# Side-chain swaps in an antibody against arginyl-tRNA synthetase

The target was arginyl-tRNA synthetase from a Flavobacteriaceae bacterium, possibly just one domain of the enzyme that attaches arginine to its tRNA. The site comprised a helical face, an adjacent strand and the chain's tail.

Target sequence: MLRNVSYKNEKQELEINELVGKPFGLFKRIKEGGVGSGKLLITKADKDIENLLILDHNLNYCNIEMRPNGIIVYFRVLLETYAIIIPYYKLVIFKVDAQEYTLNIDQKFVKIKVKGKGNHGFFRRIMEQKAIDYDKYKIN

Starting antibody Fv: VH: EVQLQQSGAELVRPGASVKLSCTASGFSFTFDVIHWVKQRPEQGLEWIGRIFPEIGRTRYAPKFQDKATITADTSSNTAYLQLSSLTSEDTAVYYCTRGDLNLDNTKEYWGQGTTLTVSS VL: DIQMTQTTSSLSASLGDRVTISCRASQDISNNLNWYQQKPDGTVKLLIYYTNKLQSGVPSRFSGSGSGTDYSLTISNLEQEDIATYFCQQNKLYPFTFGGGTKLEIK

Predicted structure:
Amino acid sequence: MLRNVSYKNEKQELEINELVGKPFGLFKRIKEGGVGSGKLLITKADKDIENLLILDHNLNYCNIEMRPNGIIVYFRVLLETYAIIIPYYKLVIFKVDAQEYTLNIDQKFVKIKVKGKGNHGFFRRIMEQKAIDYDKYKIN
Amino acid sequence: EVQLQQSGAELVRPGASVKLSCTASGFSFTFDVIHWVKQRPEQGLEWIGRIFPEIGRTRYAPKFQDKATITADTSSNTAYLQLSSLTSEDTAVYYCTRGDLNLDNTKEYWGQGTTLTVSS
Amino acid sequence: DIQMTQTTSSLSASLGDRVTISCRASQDISNNLNWYQQKPDGTVKLLIYYTNKLQSGVPSRFSGSGSGTDYSLTISNLEQEDIATYFCQQNKLYPFTFGGGTKLEIK
């Protein structure tokens, strides 16, 4: 789900919370090394996302926020902030090489270049949450 | 080309242990789910369990909980199935598979199978 | 455990025919039903997932249907390469379980 999140919108916040859960509490954010990634570079994406990214001549950086039931990928286009909201059950992560990940969402994708052990560790933590969610409905 | 290549046929005696391997080429294991499946000649397919290789998280069918151990080595793109205290009931072909079965954009791949024979 | 039953163990049909292979679950599996093809050489591939969704690269002559406990695989316009054993599998609850298989032969 792609949304413009530049302005506070209570209806949109409820929609996002239904898809991926409410933000984690402050304790989890501090103790577990935070629930957000550092700065990441988008190298390629599907057409609708690339059409937005082309409008900005700066490097296409993003940040990822972890939620209980999914992730949110934030990126800026000029003065506006966009979000890709991805439930874990729709998320597939491929590691294309040592520094590049592909996030697949149904039939769409975003390729992201990742630097630093902290950001690679964040992707491992996403995978841990996805694995928990994968099992959640198959046990009983 | 994406492939899962499994280790060769094994002939072992009852009471022994064996470790079967499944190596990926053409992709990285890191964020995949790897399943192991048993097939006996007169019986159908049995799901043994699965692993998330990057995090080492496993799940087993109850029947295999005390029989099988699934591990992975992401540096070699290899998953392993270890079977212990072998009996004639362990004689089967063992397959590894790759793919998330619930996603439209994930193609599922199967290895060629490894024949295990447990004989006195 | 959820039992998966394929009452027909073998079928014989002619090239160009339309065949239907049945699969029944011991309880509701809410469309969490996959179909696999195993060729005589042992090669296995996924054909259909989530009851009726074709895996990438699978010919459109394969289709799936069903709900609740009753599911079927339909193969239209049979071709020589369709000689195989077909298995259903549920992935609603652990442990995942397979049907006993239906062997398809072409006259």
């Amino acid at each position: 789900m792609l949304r413009n999140v530049s302005y506070k919108n209570e209806k949109q916040e409820l929609e996002i919370n239904e898809l991926v859960g409410k933000p984690f509490g402050l304790f989890k954010r501090i103790k577990e090394g935070g629930v957000g990634s550092g700065k990441l570079l988008i190298t390629k994406a599907d057409k609708d996302i690339e059409n937005l990214l082309i409008l900005d001549h700066n490097l296409n950086y993003c940040n990822i926020e972890m939620r209980p039931n999914g992730i949110i990928v934030y990126f800026r286009v000029l003065l506006e902030t966009y979000a890709i909201i991805i439930p874990y059950y729709k998320l597939v992560i491929f590691k294309v090489d040592a520094q590049e990940y592909t996030l697949n969402i149904d039939q769409k994708f975003v390729k992201i270049k990742v630097k630093g052990k902290g950001n690679h560790g964040f992707f491992r933590r996403i995978m841990e949450q996805k694995a928990i969610d994968y099992d959640k409905y198959k046990i009983n | 080309e994406v492939q899962l290549q499994q280790s060769g046929a094994e002939l072992v005696r009852p009471g022994a242990s064996v470790k079967l391997s499944c190596t990926a080429s053409g992709f990285s294991f890191t964020f995949d789910v790897i399943h192991w499946v048993k097939q006996r000649p007169e019986q159908g397919l049995e799901w043994i369990g699965r692993i998330f290789p990057e995090i080492g998280r496993t799940r087993y069918a109850p029947k295999f909980q005390d029989k099988a151990t699934i591990t992975a080595d992401t540096s070699s793109n290899t998953a392993y199935l270890q079977l212990s205290s072998l009996t004639s009931e362990d004689t089967a072909v063992y397959y590894c598979t790759r793919g998330d079965l619930n996603l439209d954009n994930t193609k599922e791949y199967w290895g060629q199978g490894t024949t295990l024979t447990v004989s006195s | 455990d959820i039992q998966m039953t394929q009452t027909t163990s073998s079928l014989s049909a002619s090239l160009g025919d339309r065949v239907t292979i049945s699969c029944r679950a011991s309880q509701d599996i809410s469309n969490n039903l996959n179909w696999y093809q195993q060729k005589p050489d042992g090669t296995v591939k996924l054909l259909i997932y989530y009851t009726n969704k074709l895996q990438s690269g699978v010919p459109s002559r394969f289709s799936g249907s069903g709900s609740g406990t009753d599911y079927s695989l339909t193969i239209s316009n049979l071709e020589q390469e369709d000689i195989a054993t077909y298995f259903c599998q549920q992935n609603k609850l652990y442990p995942f379980t397979f049907g006993g298989g239906t062997k398809l032969e072409i006259k």

All structures and binding outcomes here came from computation, and none was measured. Residues are numbered sequentially along each chain, not by an antibody scheme.

## Trial 1: tyrosine in place of heavy-chain Phe29, aspartate in place of light-chain Asn91

With Tyr29 and Asp91, the antibody was predicted to bind more readily than the starting design, and it became the current lead. Position 29, in CDR-H1, made no steady contact either way, while position 91, in CDR-L3, kept its backbone hydrogen bond to target Lys138. A negative charge may have suited that lysine, but CDR-H1 contacts also shifted, and neither swap could be credited alone.

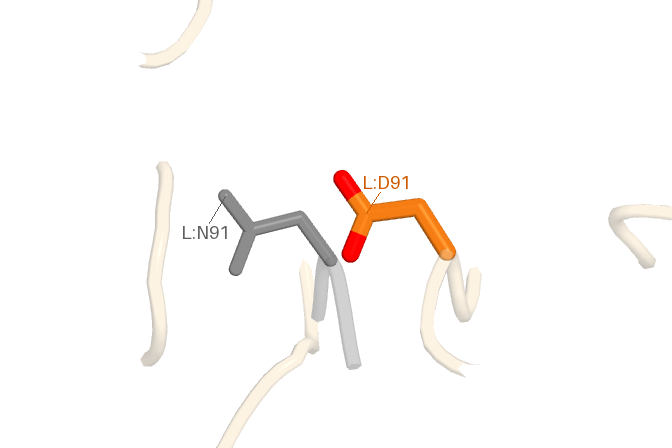
Aspartate in place of light-chain Asn91, with the old side chain gray and the new orange; target residues, blue in other close-ups, are too distant to appear. Each close-up shows one of several predicted models, with close polar atoms joined by dashes; the text follows the consensus of the predictions, so the two can differ.

## Trial 2: phenylalanine in place of heavy-chain Thr30, leucine in place of heavy-chain Arg59

The Phe30/Leu59 variant was predicted to bind about as strongly as the current lead and was not kept. Threonine had touched target Phe94 and Lys95, whereas the ring reached Ile93, Lys95, Tyr101 and Met127. Leu59, in CDR-H2, lost arginine's contact with target Ile139, so a gain and a loss may have cancelled.

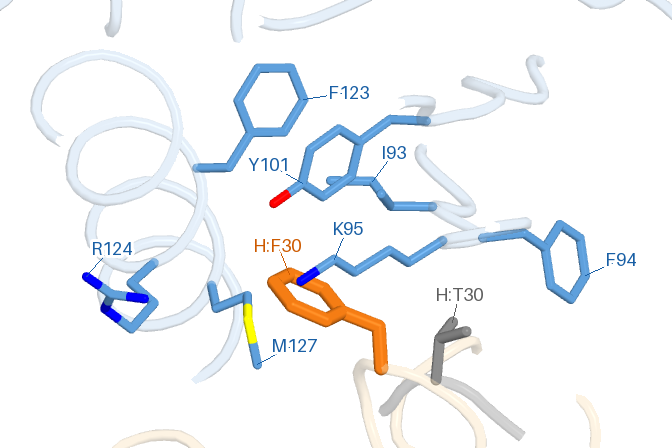
Phenylalanine in place of heavy-chain Thr30, near target Ile93, Lys95, Tyr101 and Met127.

## Trial 3: lysine in place of heavy-chain Glu54

With Lys54, modelled binding was weaker than for the current lead. This CDR-H2 position kept its backbone hydrogen bond to target Arg124 but stopped touching Met127. A positive charge beside that arginine was plausibly unfavorable.

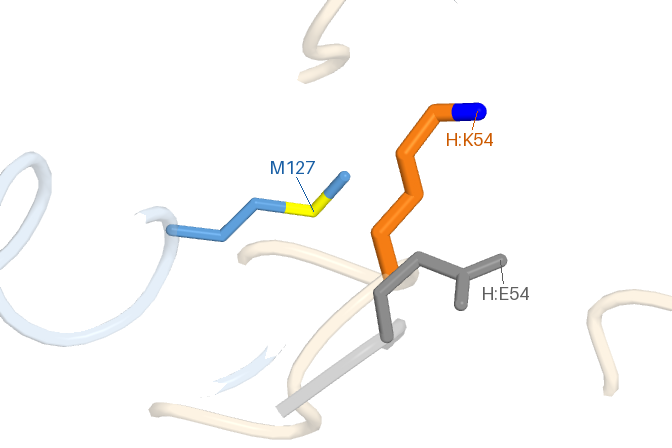
Lysine in place of heavy-chain Glu54, near target Met127.

## Trial 4: valine in place of heavy-chain Phe52

Per the model, Val52 probably boosted affinity, and the variant became the current lead. The CDR-H2 phenylalanine had rested against target Ala131 and Tyr134; valine touched Met127 instead. Heavy-chain Phe31 gained contacts with target Ile93 and Tyr101, and heavy-chain Leu101 with Met127, although both lost Lys130. The smaller side chain may have let neighboring loops settle against this hydrophobic patch.

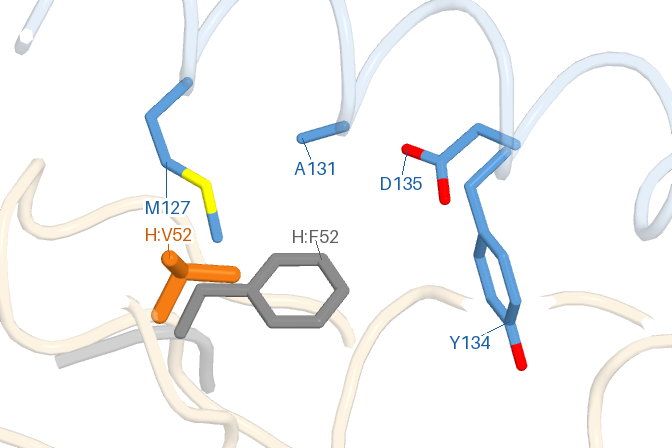
Valine in place of heavy-chain Phe52, near target Met127, Ala131, Tyr134 and Asp135.

## Trial 5: lysine in place of heavy-chain Leu101, isoleucine in place of heavy-chain Leu103

The Lys101/Ile103 variant looked like a far worse binder in the model, which could not place it reliably. In CDR-H3, Leu101 had covered target Met127, Ala131 and Tyr134 and made a backbone hydrogen bond to Lys130, while Leu103 lay against Tyr89, Tyr134 and Tyr137. Burying a charge there could be costly, though the isoleucine might also have contributed.

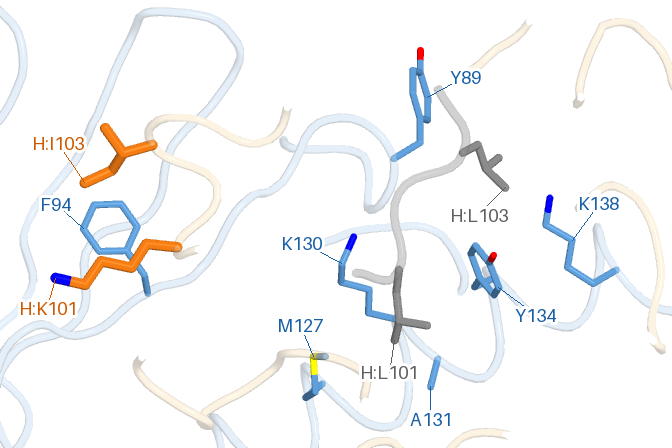
Lysine and isoleucine in place of heavy-chain Leu101 and Leu103, laid onto the earlier pose near target Tyr89, Met127, Lys130 and Tyr134.

## Trial 6: glutamine in place of heavy-chain Glu54, valine in place of heavy-chain Ile55

Gln54 with Val55 appeared neutral for predicted binding, and the current lead stayed. Glutamine only grazed target Arg124, and the shorter valine lost that residue while retaining Met127 and Glu128. Close packing against Arg124 thus seemed dispensable.

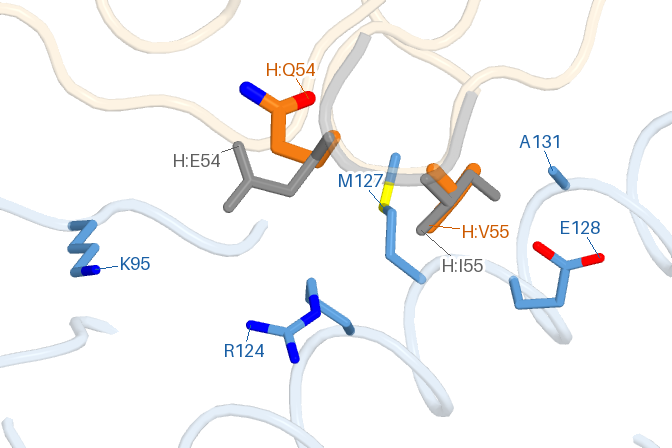
Glutamine and valine in place of heavy-chain Glu54 and Ile55, near target Arg124, Met127 and Glu128.

## Trial 7: arginine in place of heavy-chain Ser28, valine in place of heavy-chain Ile55

Given Arg28 and Val55, the antibody was predicted to bind as before, and neither swap was kept. Position 28, at the edge of CDR-H1, traded a glancing contact with target Phe94 for one with Lys95. Val55 again held Met127 and Glu128, suggesting that a smaller aliphatic residue sufficed.

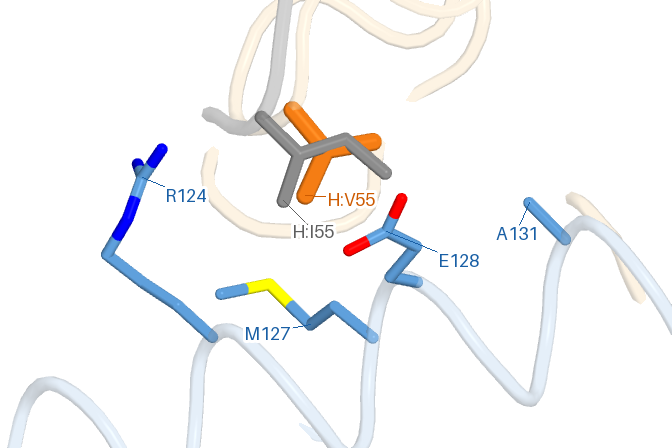
Valine in place of heavy-chain Ile55, near target Arg124, Met127 and Glu128.

## Trial 8: leucine in place of heavy-chain Phe31, tyrosine in place of heavy-chain Arg59

The Leu31/Tyr59 variant probably bound as strongly, by the model's estimate, and was set aside. Leucine kept target Met127 but lost Ile93 and Tyr101; tyrosine kept Ile139 but gave up a salt bridge to Asp135. New contacts may have compensated, including a hydrogen bond from heavy-chain Asn102 to the backbone of target Ile93.

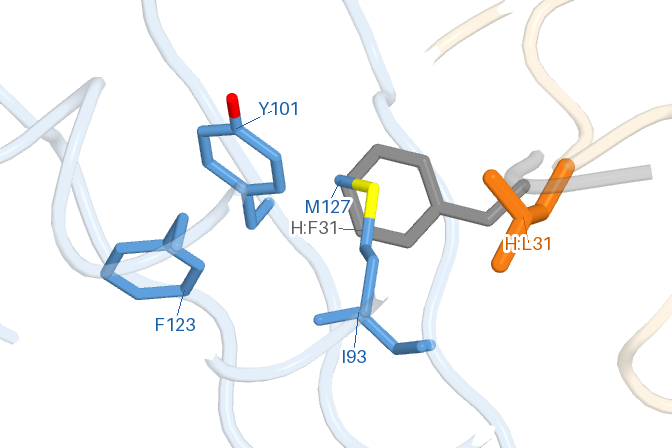
Leucine in place of heavy-chain Phe31, near target Ile93, Tyr101, Phe123 and Met127.

## Trial 9: glycine in place of heavy-chain Ser28, tyrosine in place of heavy-chain Phe31

With Gly28 and Tyr31, computed binding about matched the current lead, which was retained. Glycine only brushed target Val96, and tyrosine made none of phenylalanine's contacts with Ile93, Tyr101 and Met127. A new salt bridge between heavy-chain Asp32 and target Lys130 may have offset the loss.

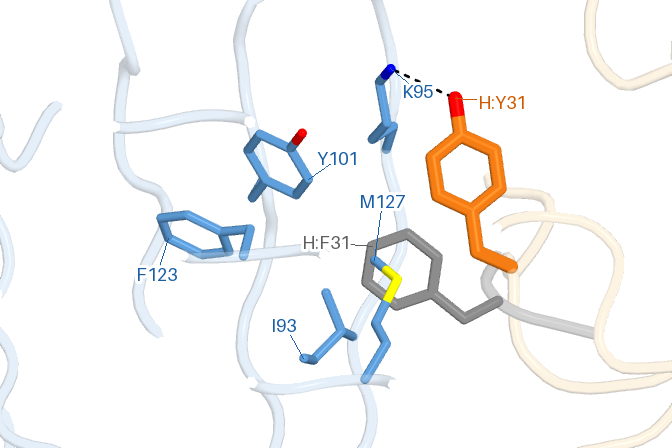
Tyrosine in place of heavy-chain Phe31, near target Ile93, Tyr101 and Met127.

## Trial 10: isoleucine in place of both heavy-chain Glu54 and Leu101

Per the model, Ile54 with Ile101 probably lowered affinity sharply, and no dependable complex emerged. One swap removed an acid beside target Arg124; the other moved a branch point toward the backbone where leucine had fitted against Met127, Ala131 and Tyr134. Since glutamine had been tolerated at 54, shape at 101 was a suspect, though an unproven one.

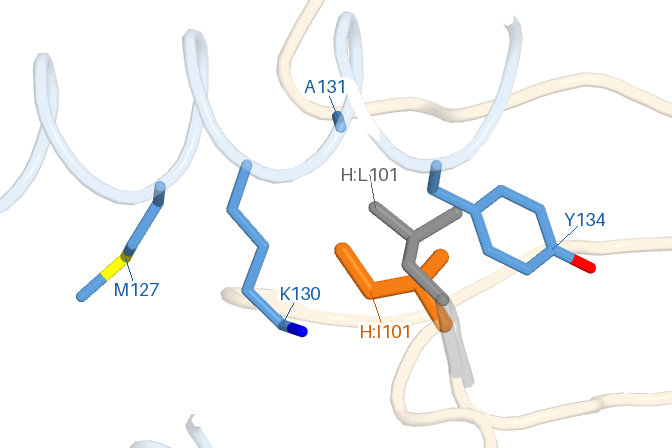
Isoleucine in place of heavy-chain Leu101, near target Met127, Lys130, Ala131 and Tyr134.

## Trial 11: histidine in place of heavy-chain Ile55

The His55 variant looked like a much poorer binder in the prediction, with no trustworthy placement. Isoleucine had nestled among target Arg124, Met127 and Glu128. As valine had also served, this stretch of helix probably favored a compact hydrophobic group over a polar ring.

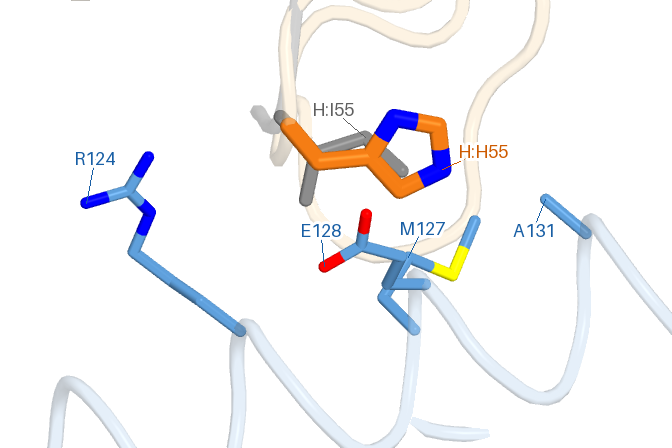
Histidine in place of heavy-chain Ile55, laid onto the earlier pose near target Arg124, Met127 and Glu128.

## Trial 12: tyrosine in place of heavy-chain Phe31

Alone, Tyr31 appeared to compromise predicted binding. It kept target Ile93 and Met127 and touched Lys95 but lost Tyr101, while heavy-chain Leu101 lost its backbone hydrogen bond to target Lys130. The hydroxyl may have fitted the hydrophobic patch poorly, a cost that Gly28 perhaps relieved earlier by letting the loop rearrange.

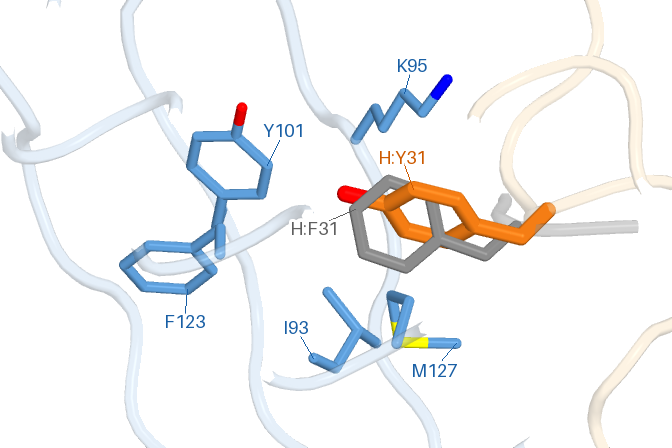
Tyrosine in place of heavy-chain Phe31, near target Ile93, Lys95, Tyr101 and Met127.

## Trial 13: aspartate in place of heavy-chain Arg50

With Asp50, the antibody was predicted to bind far less readily. This CDR-H2 position lost its salt bridge to target Asp135 and made no lasting contact, and heavy-chain Arg57 lost its bridge to target Glu128. The charge reversal likely turned attraction to Asp135 into repulsion.

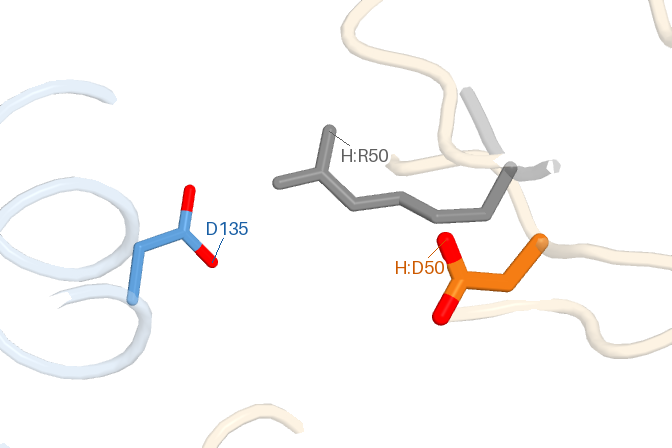
Aspartate in place of heavy-chain Arg50, near target Asp135.

## Trial 14: tyrosine in place of heavy-chain Leu103, valine in place of light-chain Tyr94

The Tyr103/Val94 variant was expected to bind far less strongly, and its position on the target was uncertain. Leu103 had sat among three target tyrosines, where a ring might crowd. Light-chain Tyr94 had hydrogen-bonded to target Asp135, which valine's side chain cannot do, and paired backbones with Lys138. Either swap could have been responsible.

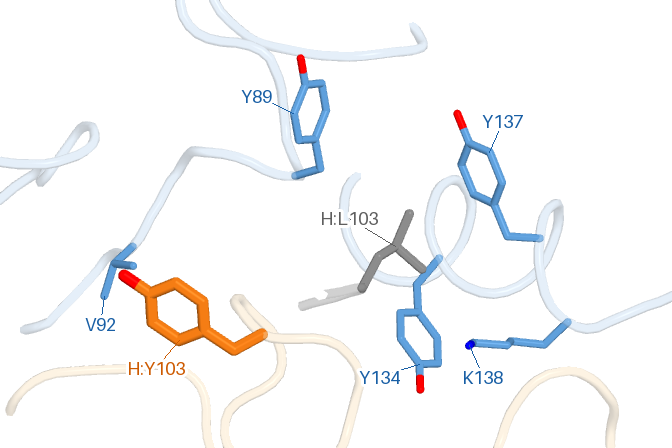
Tyrosine in place of heavy-chain Leu103, laid onto the earlier pose near target Tyr89, Tyr134 and Tyr137.

## Trial 15: phenylalanine in place of heavy-chain Tyr29, leucine in place of light-chain Asp91

With Phe29 restored and Leu91 added, predicted binding was stronger, and this variant became the current lead. Position 29 still made no steady contact, and position 91 kept its backbone hydrogen bond to target Lys138, so a negative charge there was evidently unnecessary. Heavy-chain Phe31 gained target Phe123, and heavy-chain Asn102 bonded to the backbone of target Tyr89. The swapped residues' own contacts did not explain the improvement.

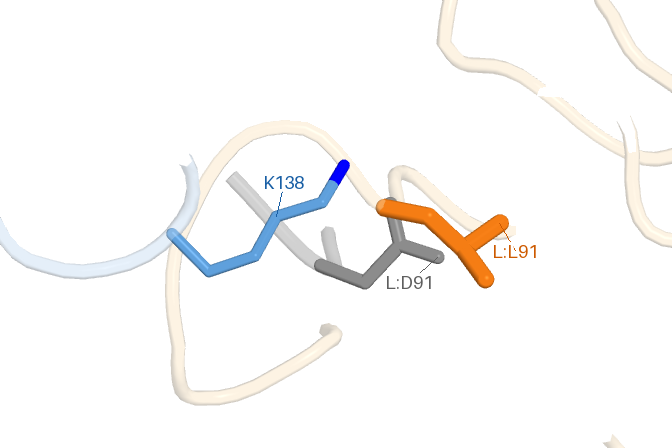
Leucine in place of light-chain Asp91, near target Lys138.

## Trial 16: tyrosine in place of heavy-chain Phe29, phenylalanine in place of heavy-chain Val52

Per the model, Tyr29 with Phe52 probably lowered affinity, and both were discarded. Tyrosine reached target Lys95 and Val96, and phenylalanine regained Ala131 and Tyr134, but heavy-chain Glu54 lost its salt bridge to target Arg124. This agreed with the earlier preference for valine at 52, although Tyr29 may have contributed.

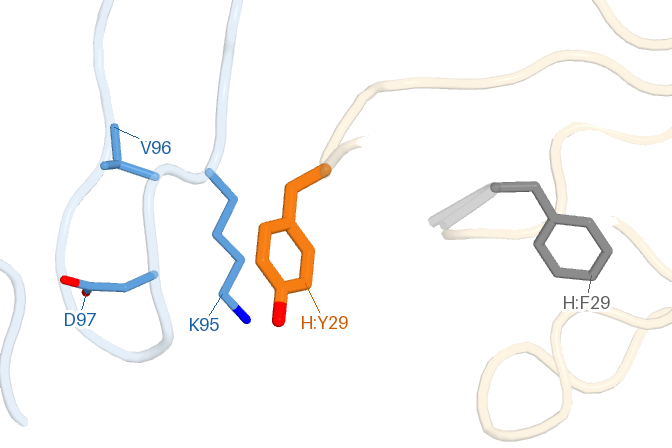
Tyrosine in place of heavy-chain Phe29, with the old binder laid onto the new pose, near target Lys95, Val96 and Asp97.

## The resulting design and what the target favors

The best design came from trial 15, carrying valine in place of heavy-chain Phe52 and leucine in place of light-chain Asn91. It was predicted to bind far better than the start, with moderate confidence in its interface.

Final sequence: VH: EVQLQQSGAELVRPGASVKLSCTASGFSFTFDVIHWVKQRPEQGLEWIGRIVPEIGRTRYAPKFQDKATITADTSSNTAYLQLSSLTSEDTAVYYCTRGDLNLDNTKEYWGQGTTLTVSS VL: DIQMTQTTSSLSASLGDRVTISCRASQDISNNLNWYQQKPDGTVKLLIYYTNKLQSGVPSRFSGSGSGTDYSLTISNLEQEDIATYFCQQLKLYPFTFGGGTKLEIK

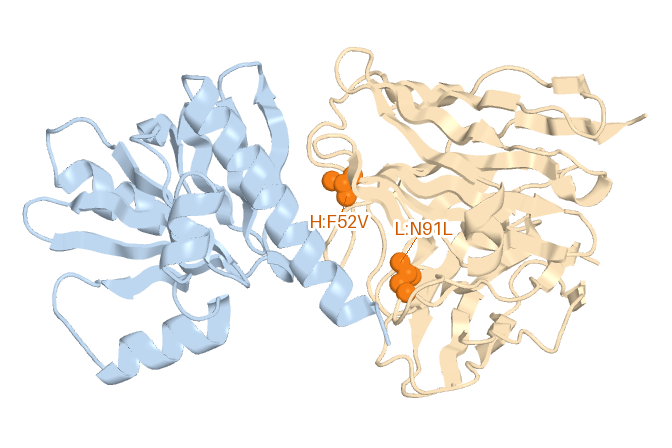
The final complex, with the target pale blue, the binder pale orange and side chains that differ from the start as orange spheres.

The predictions favored hydrophobic heavy-chain residues of particular sizes: phenylalanine at 31 against target Ile93, Tyr101, Phe123 and Met127, valine at 52, and isoleucine or valine at 55. Heavy-chain leucines 101 and 103 and light-chain Tyr94 flanked target Tyr134 and Asp135 and seemed worth preserving, although they were only changed in paired swaps. Target Asp135 called for a positive partner at heavy-chain 50, supported by Arg57, while Arg124 accepted glutamate or glutamine at heavy-chain 54. Light-chain 91 held target Lys138 through a backbone hydrogen bond with every side chain tried, and heavy-chain 28 and 59 appeared tolerant.

The predictions argued against an acid at heavy-chain 50, lysine at 54, histidine at 55, a bulky ring at 52 and a lone swap to tyrosine at 31.